The starting design is a 94-residue minibinder that lays helices 1 and 4, with a loop, against a largely helical face of an Acinetobacter pilin.

Target sequence: MSEAIIQGSHAKTLVNETFIANGITYLPDIAQEYNSRSITEKQTRYVSNIHLADDGVITITITNQMNVGLPATVLGKTLVMTPNIGGAKLANTQGSIDWACASDSSATAVAKNLVADIGTLPSAYVPPECQ

Starting design: MSKKERLKKALKIALRFVERFKKFGDKKSAEKLEKALKNYKGDDKKGAKKIAKKIKKFFKTVKVNKFIKRIFLRLLIRNLPKGRKIIKKILKKV

Predicted structure:
Amino acid sequence: MSEAIIQGSHAKTLVNETFIANGITYLPDIAQEYNSRSITEKQTRYVSNIHLADDGVITITITNQMNVGLPATVLGKTLVMTPNIGGAKLANTQGSIDWACASDSSATAVAKNLVADIGTLPSAYVPPECQ
Amino acid sequence: MSKKERLKKALKIALRFVERFKKFGDKKSAEKLEKALKNYKGDDKKGAKKIAKKIKKFFKTVKVNKFIKRIFLRLLIRNLPKGRKIIKKILKKV
């Protein structure tokens, strides 16, 4: 699971830098540019895709390939990262971005007073911050 | 996705960037850049040079963060191979 989080960091950096530059104004355009890049730029042995939504939410999809040594229960499942400012999704307000991570559970993010979009990865397979 | 479909999407995204940039720069030079992007059909060195020339003129007037300008230029570098060297020179100056 650590590789999936690392692969998502490029998209996180893109969101962070976009927000610093001009708030949420260009975020939809940056998201569309990111999603227009070749899928092979985003894929690894364990990650089949990374999607960036117009609101900055990052969805990491685990490979469907059965021969990579992953349990069948995680194949094709998602980990979701939600950018927060002030405990809410991004808006043109002052502050720094706090990133929420969620599997099929957002319990840890909710305990930190963050909003989190829910993924589908079983929480047993993810780091504590994504449980 | 085919090369043609990828180029179409890239040009559409580029036009959306220019529409937003237009509010912060010279409107006439933004419109000339938009026209050059709309007329570009692919694999056309003269068309790519025209786009680069319009970018140089427009970017002298546009007051937008360097990071956003660089994302726009990298989108074009990826999708306009015949203009890659020229647009990379613009990128170095941003």
């Amino acid at each position: 699971m650590s590789e999936a989080i690392i692969q998502g960091s490029h998209a996180k950096t893109l969101v962070n830098e976009t927000f610093i530059a001009n708030g949420i104004t260009y975020l939809p355009d940056i998201a569309q540019e990111y999603n227009s890049r070749s899928i092979t730029e985003k894929q690894t042995r364990y990650v089949s895709n990374i999607h960036l939504a117009d609101d900055g939410v990052i969805t990491i999809t685990i490979t469907n390939q059965m021969n990579v040594g992953l349990p069948a229960t995680v194949l094709g499942k998602t980990l979701v990262m939600t950018p927060n400012i002030g405990g809410a999704k991004l808006a043109n307000t002052q502050g720094s971005i706090d990133w929420a991570c969620a599997s099929d559970s957002s319990a840890t993010a909710v305990a930190k007073n963050l909003v989190a979009d829910i993924g589908t990865l079983p929480s047993a397979y993810v780091p504590p911050e994504c449980q | 996705m085919s090369k043609k479909e990828r180029l179409k999407k890239a040009l559409k995204i580029a036009l959306r960037f220019v529409e937003r940039f237009k509010k912060f720069g010279d409107k006439k030079s933004a419109e000339k850049l938009e026209k050059a992007l709309k007329n570009y059909k692919g694999d056309d060195k003269k068309g790519a040079k025209k786009i680069a020339k319009k970018i140089k003129k427009f970017f002298k007037t546009v007051k937008v963060n360097k990071f956003i300008k660089r994302i726009f230029l990298r989108l074009l570098i990826r999708n306009l191979p015949k203009g890659r060297k020229i647009i990379k020179k613009i990128l170095k100056k941003v």

Its nonpolar side chains gather around target Ala21, Tyr26 and Ile30, while arginines reach target Asp29 and Glu33. All structures and outcomes here are computational predictions, and none is confirmed by experiment. Each candidate alters the parent, the best design up to that point, and is compared with it.

The first candidate is p.Phe67Pro/p.Leu75Phe, in helix 4, where Phe67 covers target Leu14, Glu17 and Thr18 and Leu75 meets target Glu33. It ranks far worse, with no reliable binding mode. Proline may disrupt the helix, though either replacement could be responsible.

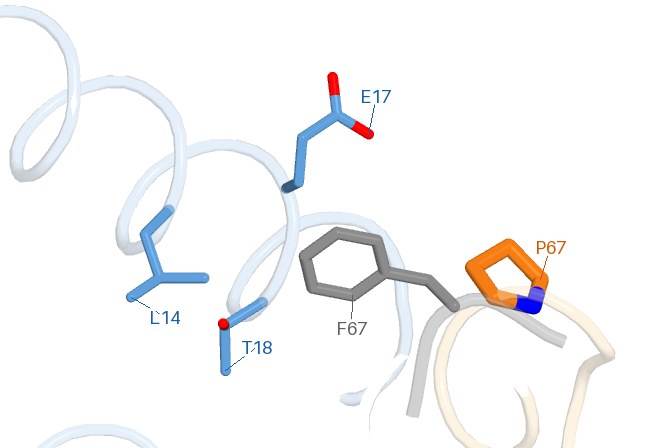
p.Phe67Pro overlaid on the parent's pose near target Leu14, Glu17 and Thr18, with the old side chain gray, the new one orange and target residues blue. Only one of the repeated predictions is pictured each time, with dashes for its possible hydrogen bonds; the text follows the consensus of the predictions, so the two can differ.

In helix 1, p.Phe21Tyr adds a hydroxyl to a ring that rests against target Tyr26. The modelled interface deteriorates sharply, and the binder's placement becomes uncertain. The site may lack room or a partner for a polar tip.

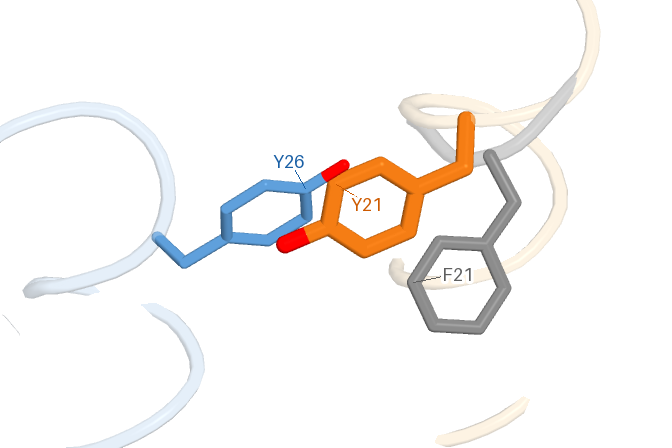
p.Phe21Tyr overlaid on the parent's pose beside target Tyr26.

Next, p.Lys9Arg/p.Asn65His replaces a helix 1 lysine with no stable target contact and a loop asparagine touching target Ala21. The modelled interface improves, and this candidate becomes the parent. Arg9 reaches target Ser36 while His65 stays on Ala21. The added contact may help, but the two effects cannot be separated.

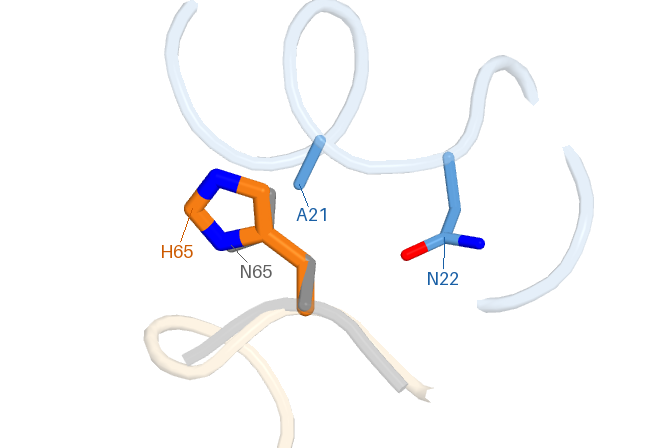
p.Asn65His with target Ala21 and Asn22.

The replacement p.Arg78Ile removes a helix 4 arginine that forms a salt bridge with target Glu33 and lies against the like-charged target Arg37. It ranks worse. Ile78 makes no lasting contact, suggesting that the salt bridge outweighs any repulsion.

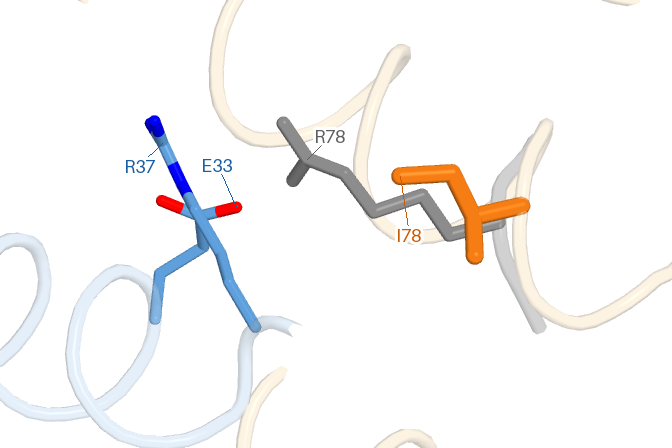
p.Arg78Ile with target Glu33 and Arg37.

With p.Ile71Val, a helix 4 side chain touching target Ile30 and Glu33 is shortened. This is predicted to be harmless, with no clear gain, and the parent stays. Valine keeps both partners, so the lost methyl group appears dispensable.

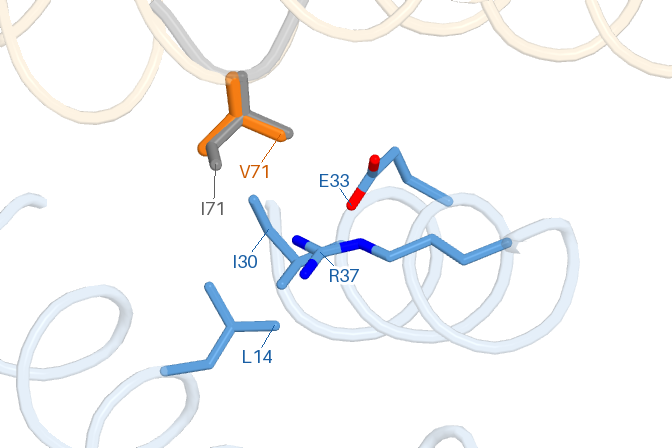
p.Ile71Val among target Leu14, Ile30, Glu33 and Arg37.

Another candidate, p.Arg78Tyr, puts an aromatic ring in place of the arginine paired with target Glu33. It ranks much worse and cannot be placed with confidence. Tyrosine offers no positive charge, and its rigid bulk may add to the cost.

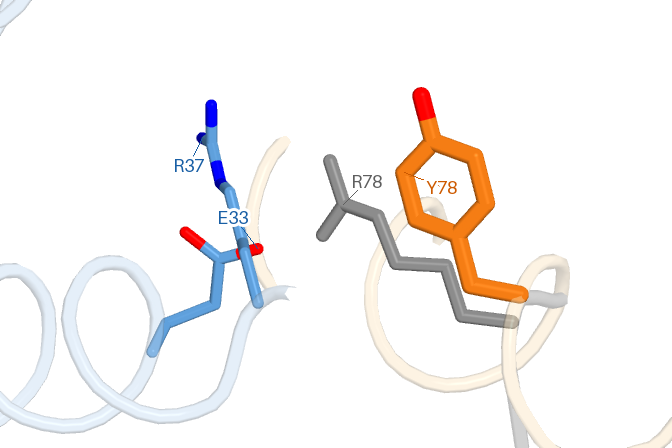
p.Arg78Tyr with target Glu33 and Arg37.

The combination p.Ile13Asn/p.Arg16His/p.Phe17His/p.Phe67His spans both contact helices. Ile13 touches target Gln32, Arg16 bonds to target Asp29 and Gln32, Phe17 lies on target Tyr26, Asp29 and Ile30, and Phe67 covers the target's Leu14 patch. The set is predicted to be very harmful, leaving no dependable pose. Losing nonpolar surface and a salt bridge together is a plausible cause.

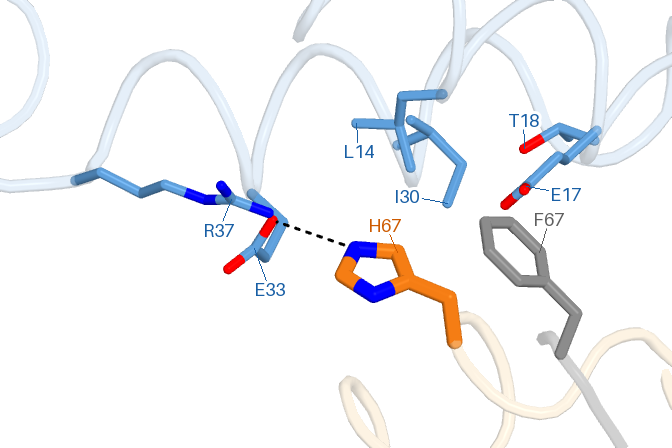
p.Phe67His with target Leu14, Glu17 and Thr18.

In p.Arg16Asp/p.His65Trp, the partner of target Asp29 and Gln32 turns acidic, and the loop residue on target Ala21 grows. The modelled interface deteriorates greatly, with no clear docking arrangement. Asp16 probably repels Asp29, while the tryptophan's share is unknown.

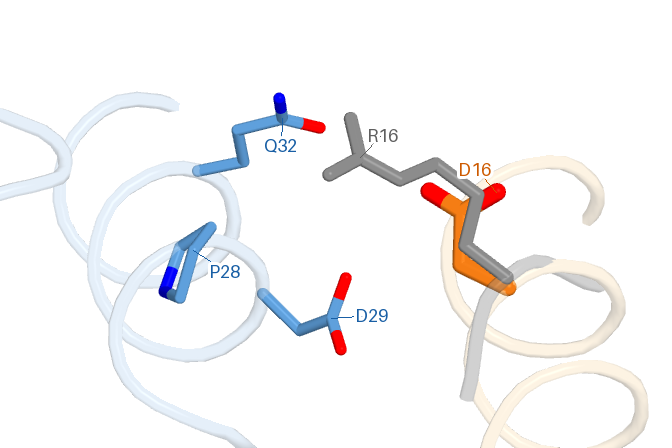
p.Arg16Asp overlaid on the parent's pose near target Pro28, Asp29 and Gln32.

The pair p.Ile71Val/p.Leu75Phe alters neighbouring helix 4 residues that both touch target Glu33. It ranks far below the parent and has no settled pose. Since Val71 alone is harmless, suspicion falls on Phe75, whose large nonpolar ring may fit poorly beside the glutamate.

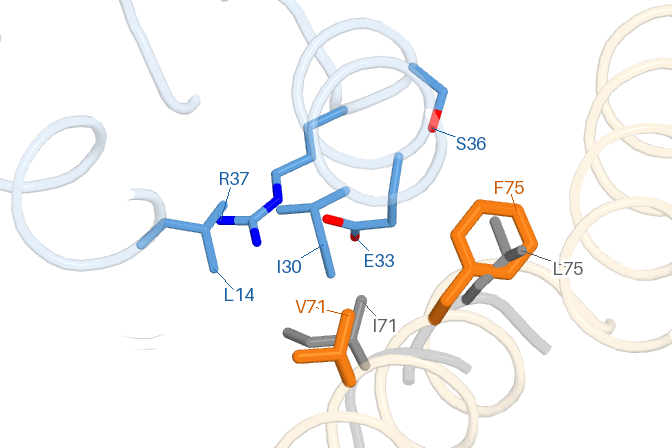
p.Ile71Val and p.Leu75Phe near target Ile30, Glu33 and Arg37.

On its own, p.Arg16Glu reverses the charge that pairs with target Asp29 and replaces the hydrogen-bond donor to target Gln32. It is predicted to be severely harmful, and no convincing complex emerges. An attraction has likely become a repulsion.

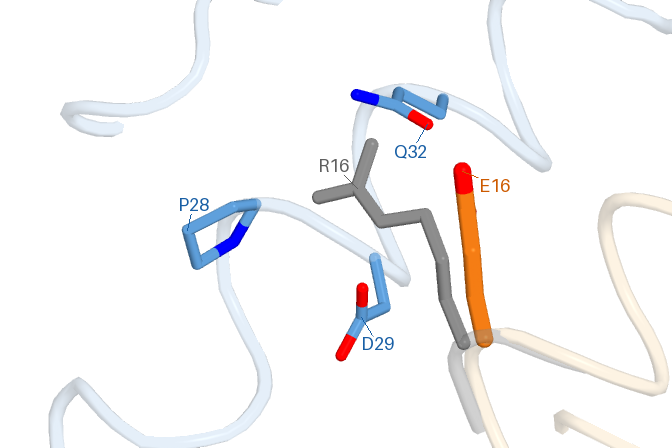
p.Arg16Glu overlaid on the parent's pose near target Asp29 and Gln32.

The candidate p.Arg16Lys/p.Arg78Met replaces the arginines bridging to target Asp29 and Glu33, respectively. The modelled interface deteriorates markedly. Lys16 keeps the hydrogen bond to target Gln32 but loses the salt bridge, Met78 only grazes target Glu41, and binder Arg74 now sits near the like-charged target Arg37. The lost bridges probably matter most, and positive charge alone does not preserve the one at position 16.

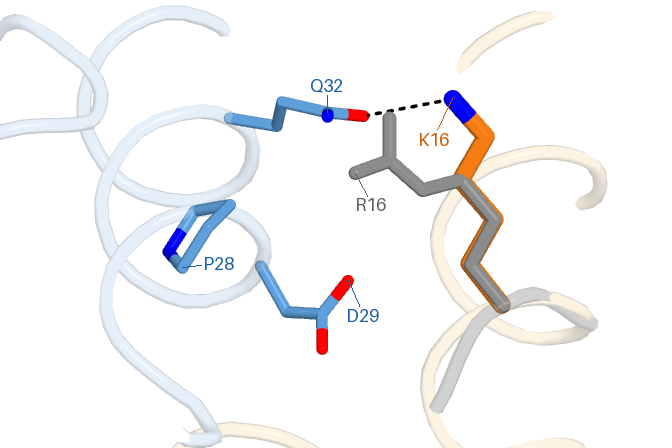
p.Arg16Lys with target Pro28, Asp29 and Gln32.

With p.Phe17Leu/p.Phe67Leu/p.Ile68Thr/p.Ile71Tyr, the changes fall on residues that together cover target Leu14, Ala21, Tyr26, Ile30 and their neighbours. The candidate ranks far worse, and its position on the target is unresolved. Smaller side chains may leave gaps while Tyr71 crowds its site, but no replacement is isolated.

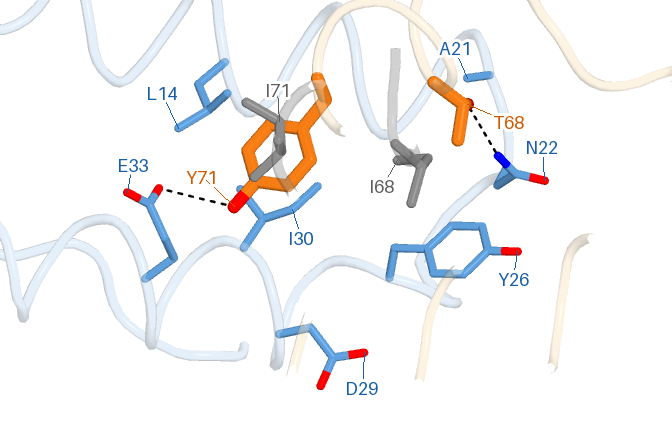
p.Ile71Tyr and p.Ile68Thr near target Ala21, Tyr26, Ile30 and Glu33.

In helix 1, p.Arg20Lys exchanges a residue that hydrogen-bonds to the backbone of target Thr25, leans on target Tyr26 and forms a salt bridge with target Asp29. It ranks better and becomes the parent. Lysine retains all these interactions, so the contacts do not explain the gain.

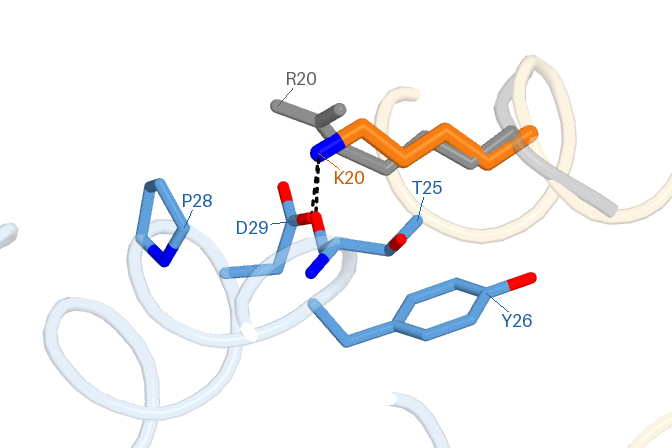
p.Arg20Lys with target Thr25, Tyr26 and Asp29.

The replacement p.Ile68Tyr enlarges a helix 4 residue seated against target Ala21 and Tyr26. It is predicted to be strongly harmful. Tyr68 keeps those partners, reaches target Ile30 and hydrogen-bonds to the backbone of target Thr18 and Asn22, but binder Val64 loses Tyr26. The ring may gain its contacts by displacing a better-fitting arrangement.

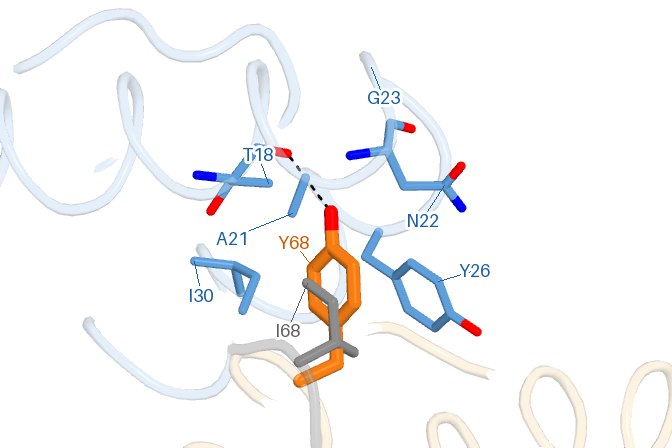
p.Ile68Tyr among target Thr18, Ala21, Asn22, Tyr26 and Ile30.

With p.Phe67Arg, a charged chain replaces the ring lying across target Leu14, Glu17, Thr18 and Ala21. The modelled interface deteriorates steeply. Arg67 merely brushes target Glu17, Ile20 and Ala21, and binder Ile71 loses target Glu33. Despite the nearby glutamate, this patch seems to prefer a broad nonpolar face.

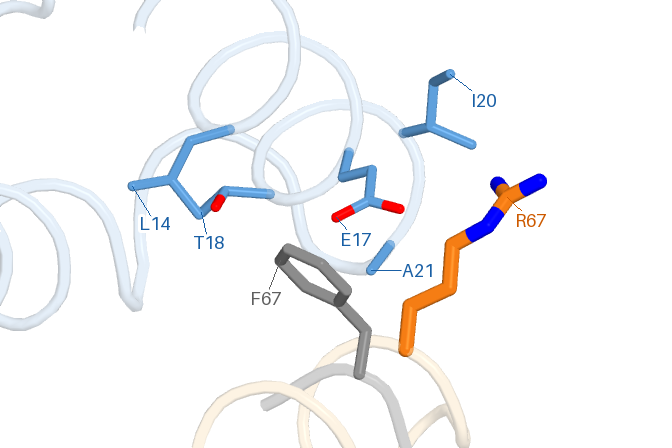
p.Phe67Arg with target Leu14, Glu17, Thr18, Ile20 and Ala21.

The candidate p.Phe24Val/p.Ser29Leu/p.Ile71Val/p.Leu75His involves three helices. Binder Phe24 skims target Tyr26, binder Ser29 has no regular target contact, Ile71 meets target Ile30 and Glu33, and Leu75 also meets Glu33. The set is predicted to be helpful and becomes the parent. Each position's contacts are essentially unchanged. A polar histidine may suit Glu33, but the gain cannot be assigned to one replacement.

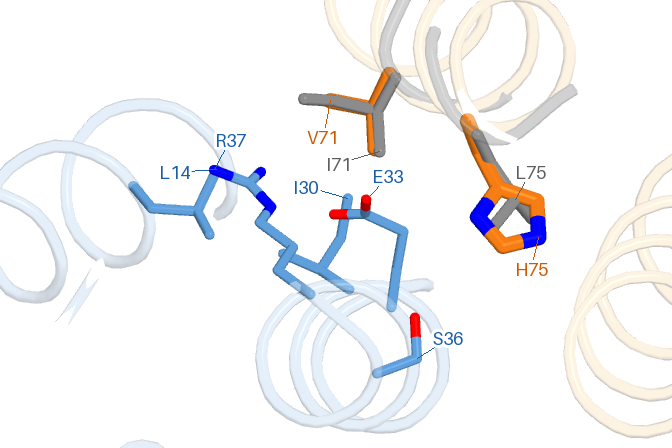
p.Ile71Val and p.Leu75His near target Ile30, Glu33 and Arg37.

In p.Lys20His/p.Glu34Met/p.Lys54Glu/p.Ile55Ala, only Lys20 is a steady contact, engaging target Thr25, Tyr26 and Asp29, and the others lie in helices 2 and 3. The candidate ranks worse. His20 stays on Tyr26 and hydrogen-bonds to Asp29, but the salt bridge and Thr25 bond disappear. Binder Arg16 also loses target Gln32, and binder Phe17 loses Tyr26. Helix 1 seems less well seated, though the remote replacements could contribute.

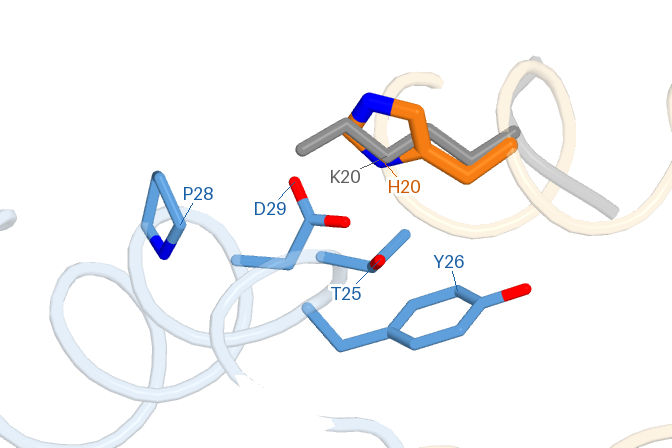
p.Lys20His with target Thr25, Tyr26 and Asp29.

The pair p.Val64Trp/p.Arg78Tyr replaces a loop contact with target Tyr26 and the salt bridge to target Glu33. It ranks much worse. Trp64 has only a glancing contact with target Asn22, as does Tyr78 with target Ser38 and Glu41. Binder His65 and Ile68 leave target Ala21, gaining target Tyr26 and Ile30, respectively. Tyr78 is very harmful alone in an earlier parent and may suffice to explain this.

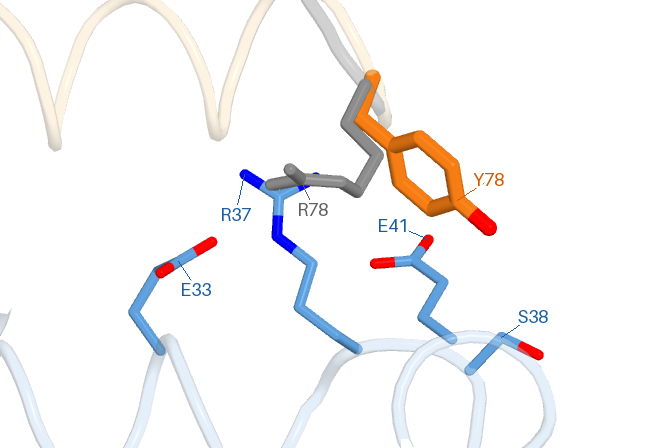
p.Arg78Tyr with target Glu33, Arg37, Ser38 and Glu41.

In p.Arg9Asn/p.Arg16Asp/p.Phe17Tyr/p.Val64Ile, the outgoing arginines touch target Ser36, Asp29 and Gln32, Phe17 spans target Tyr26, Asp29 and Ile30, and Val64 meets Tyr26. The modelled interface deteriorates heavily. Asn9 and Asp16 disengage, Tyr17 keeps only Asp29, and Ile64 stays on Tyr26. Acid at position 16 is again a likely contributor.

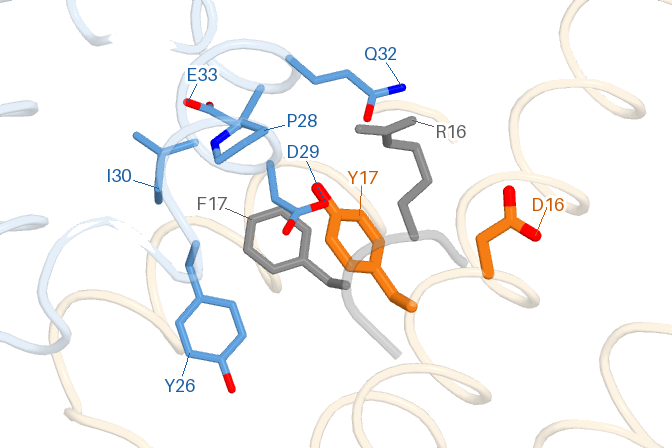
p.Phe17Tyr and p.Arg16Asp near target Tyr26, Asp29, Ile30 and Gln32.

The best design overall carries p.Lys9Arg/p.Arg20Lys/p.Phe24Val/p.Ser29Leu/p.Asn65His/p.Ile71Val/p.Leu75His. It ranks far better than the starting design, and its interface is predicted with confidence.

Final design: MSKKERLKRALKIALRFVEKFKKVGDKKLAEKLEKALKNYKGDDKKGAKKIAKKIKKFFKTVKVHKFIKRVFLRHLIRNLPKGRKIIKKILKKV

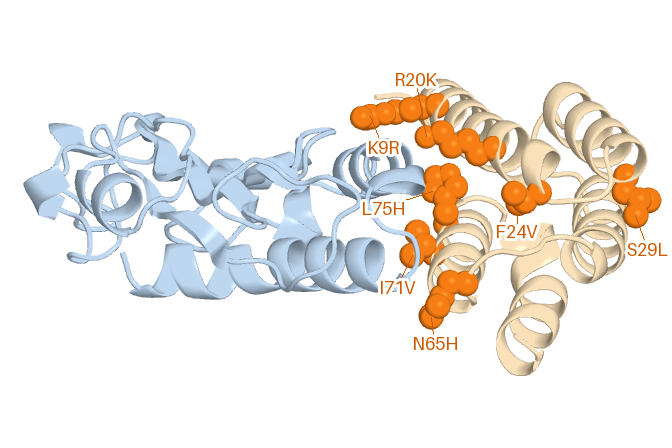
The final complex, with the target pale blue, the binder pale orange and side chains that differ from the start as orange spheres.

The predictions favor a close-fitting nonpolar centre flanked by positive charges. On the binder, Phe17, Phe21, Val64 and Ile68 surround target Tyr26, isoleucine or valine at position 71 meets target Ile30, and Phe67 covers the patch from target Leu14 to Ala21. Target Asp29 is best served by Arg16 and Lys20, and target Glu33 by Arg78. Binder Arg9, His65 and His75 are compatible with the interface, though each arrives with other replacements and has no demonstrated benefit alone.

The predictions argue against an acid at binder position 16, an uncharged residue at 78, tyrosine at 21 or 68, arginine at 67 and probably phenylalanine at 75. They favor keeping the salt bridges and the existing fit over adding contacts with bulkier side chains.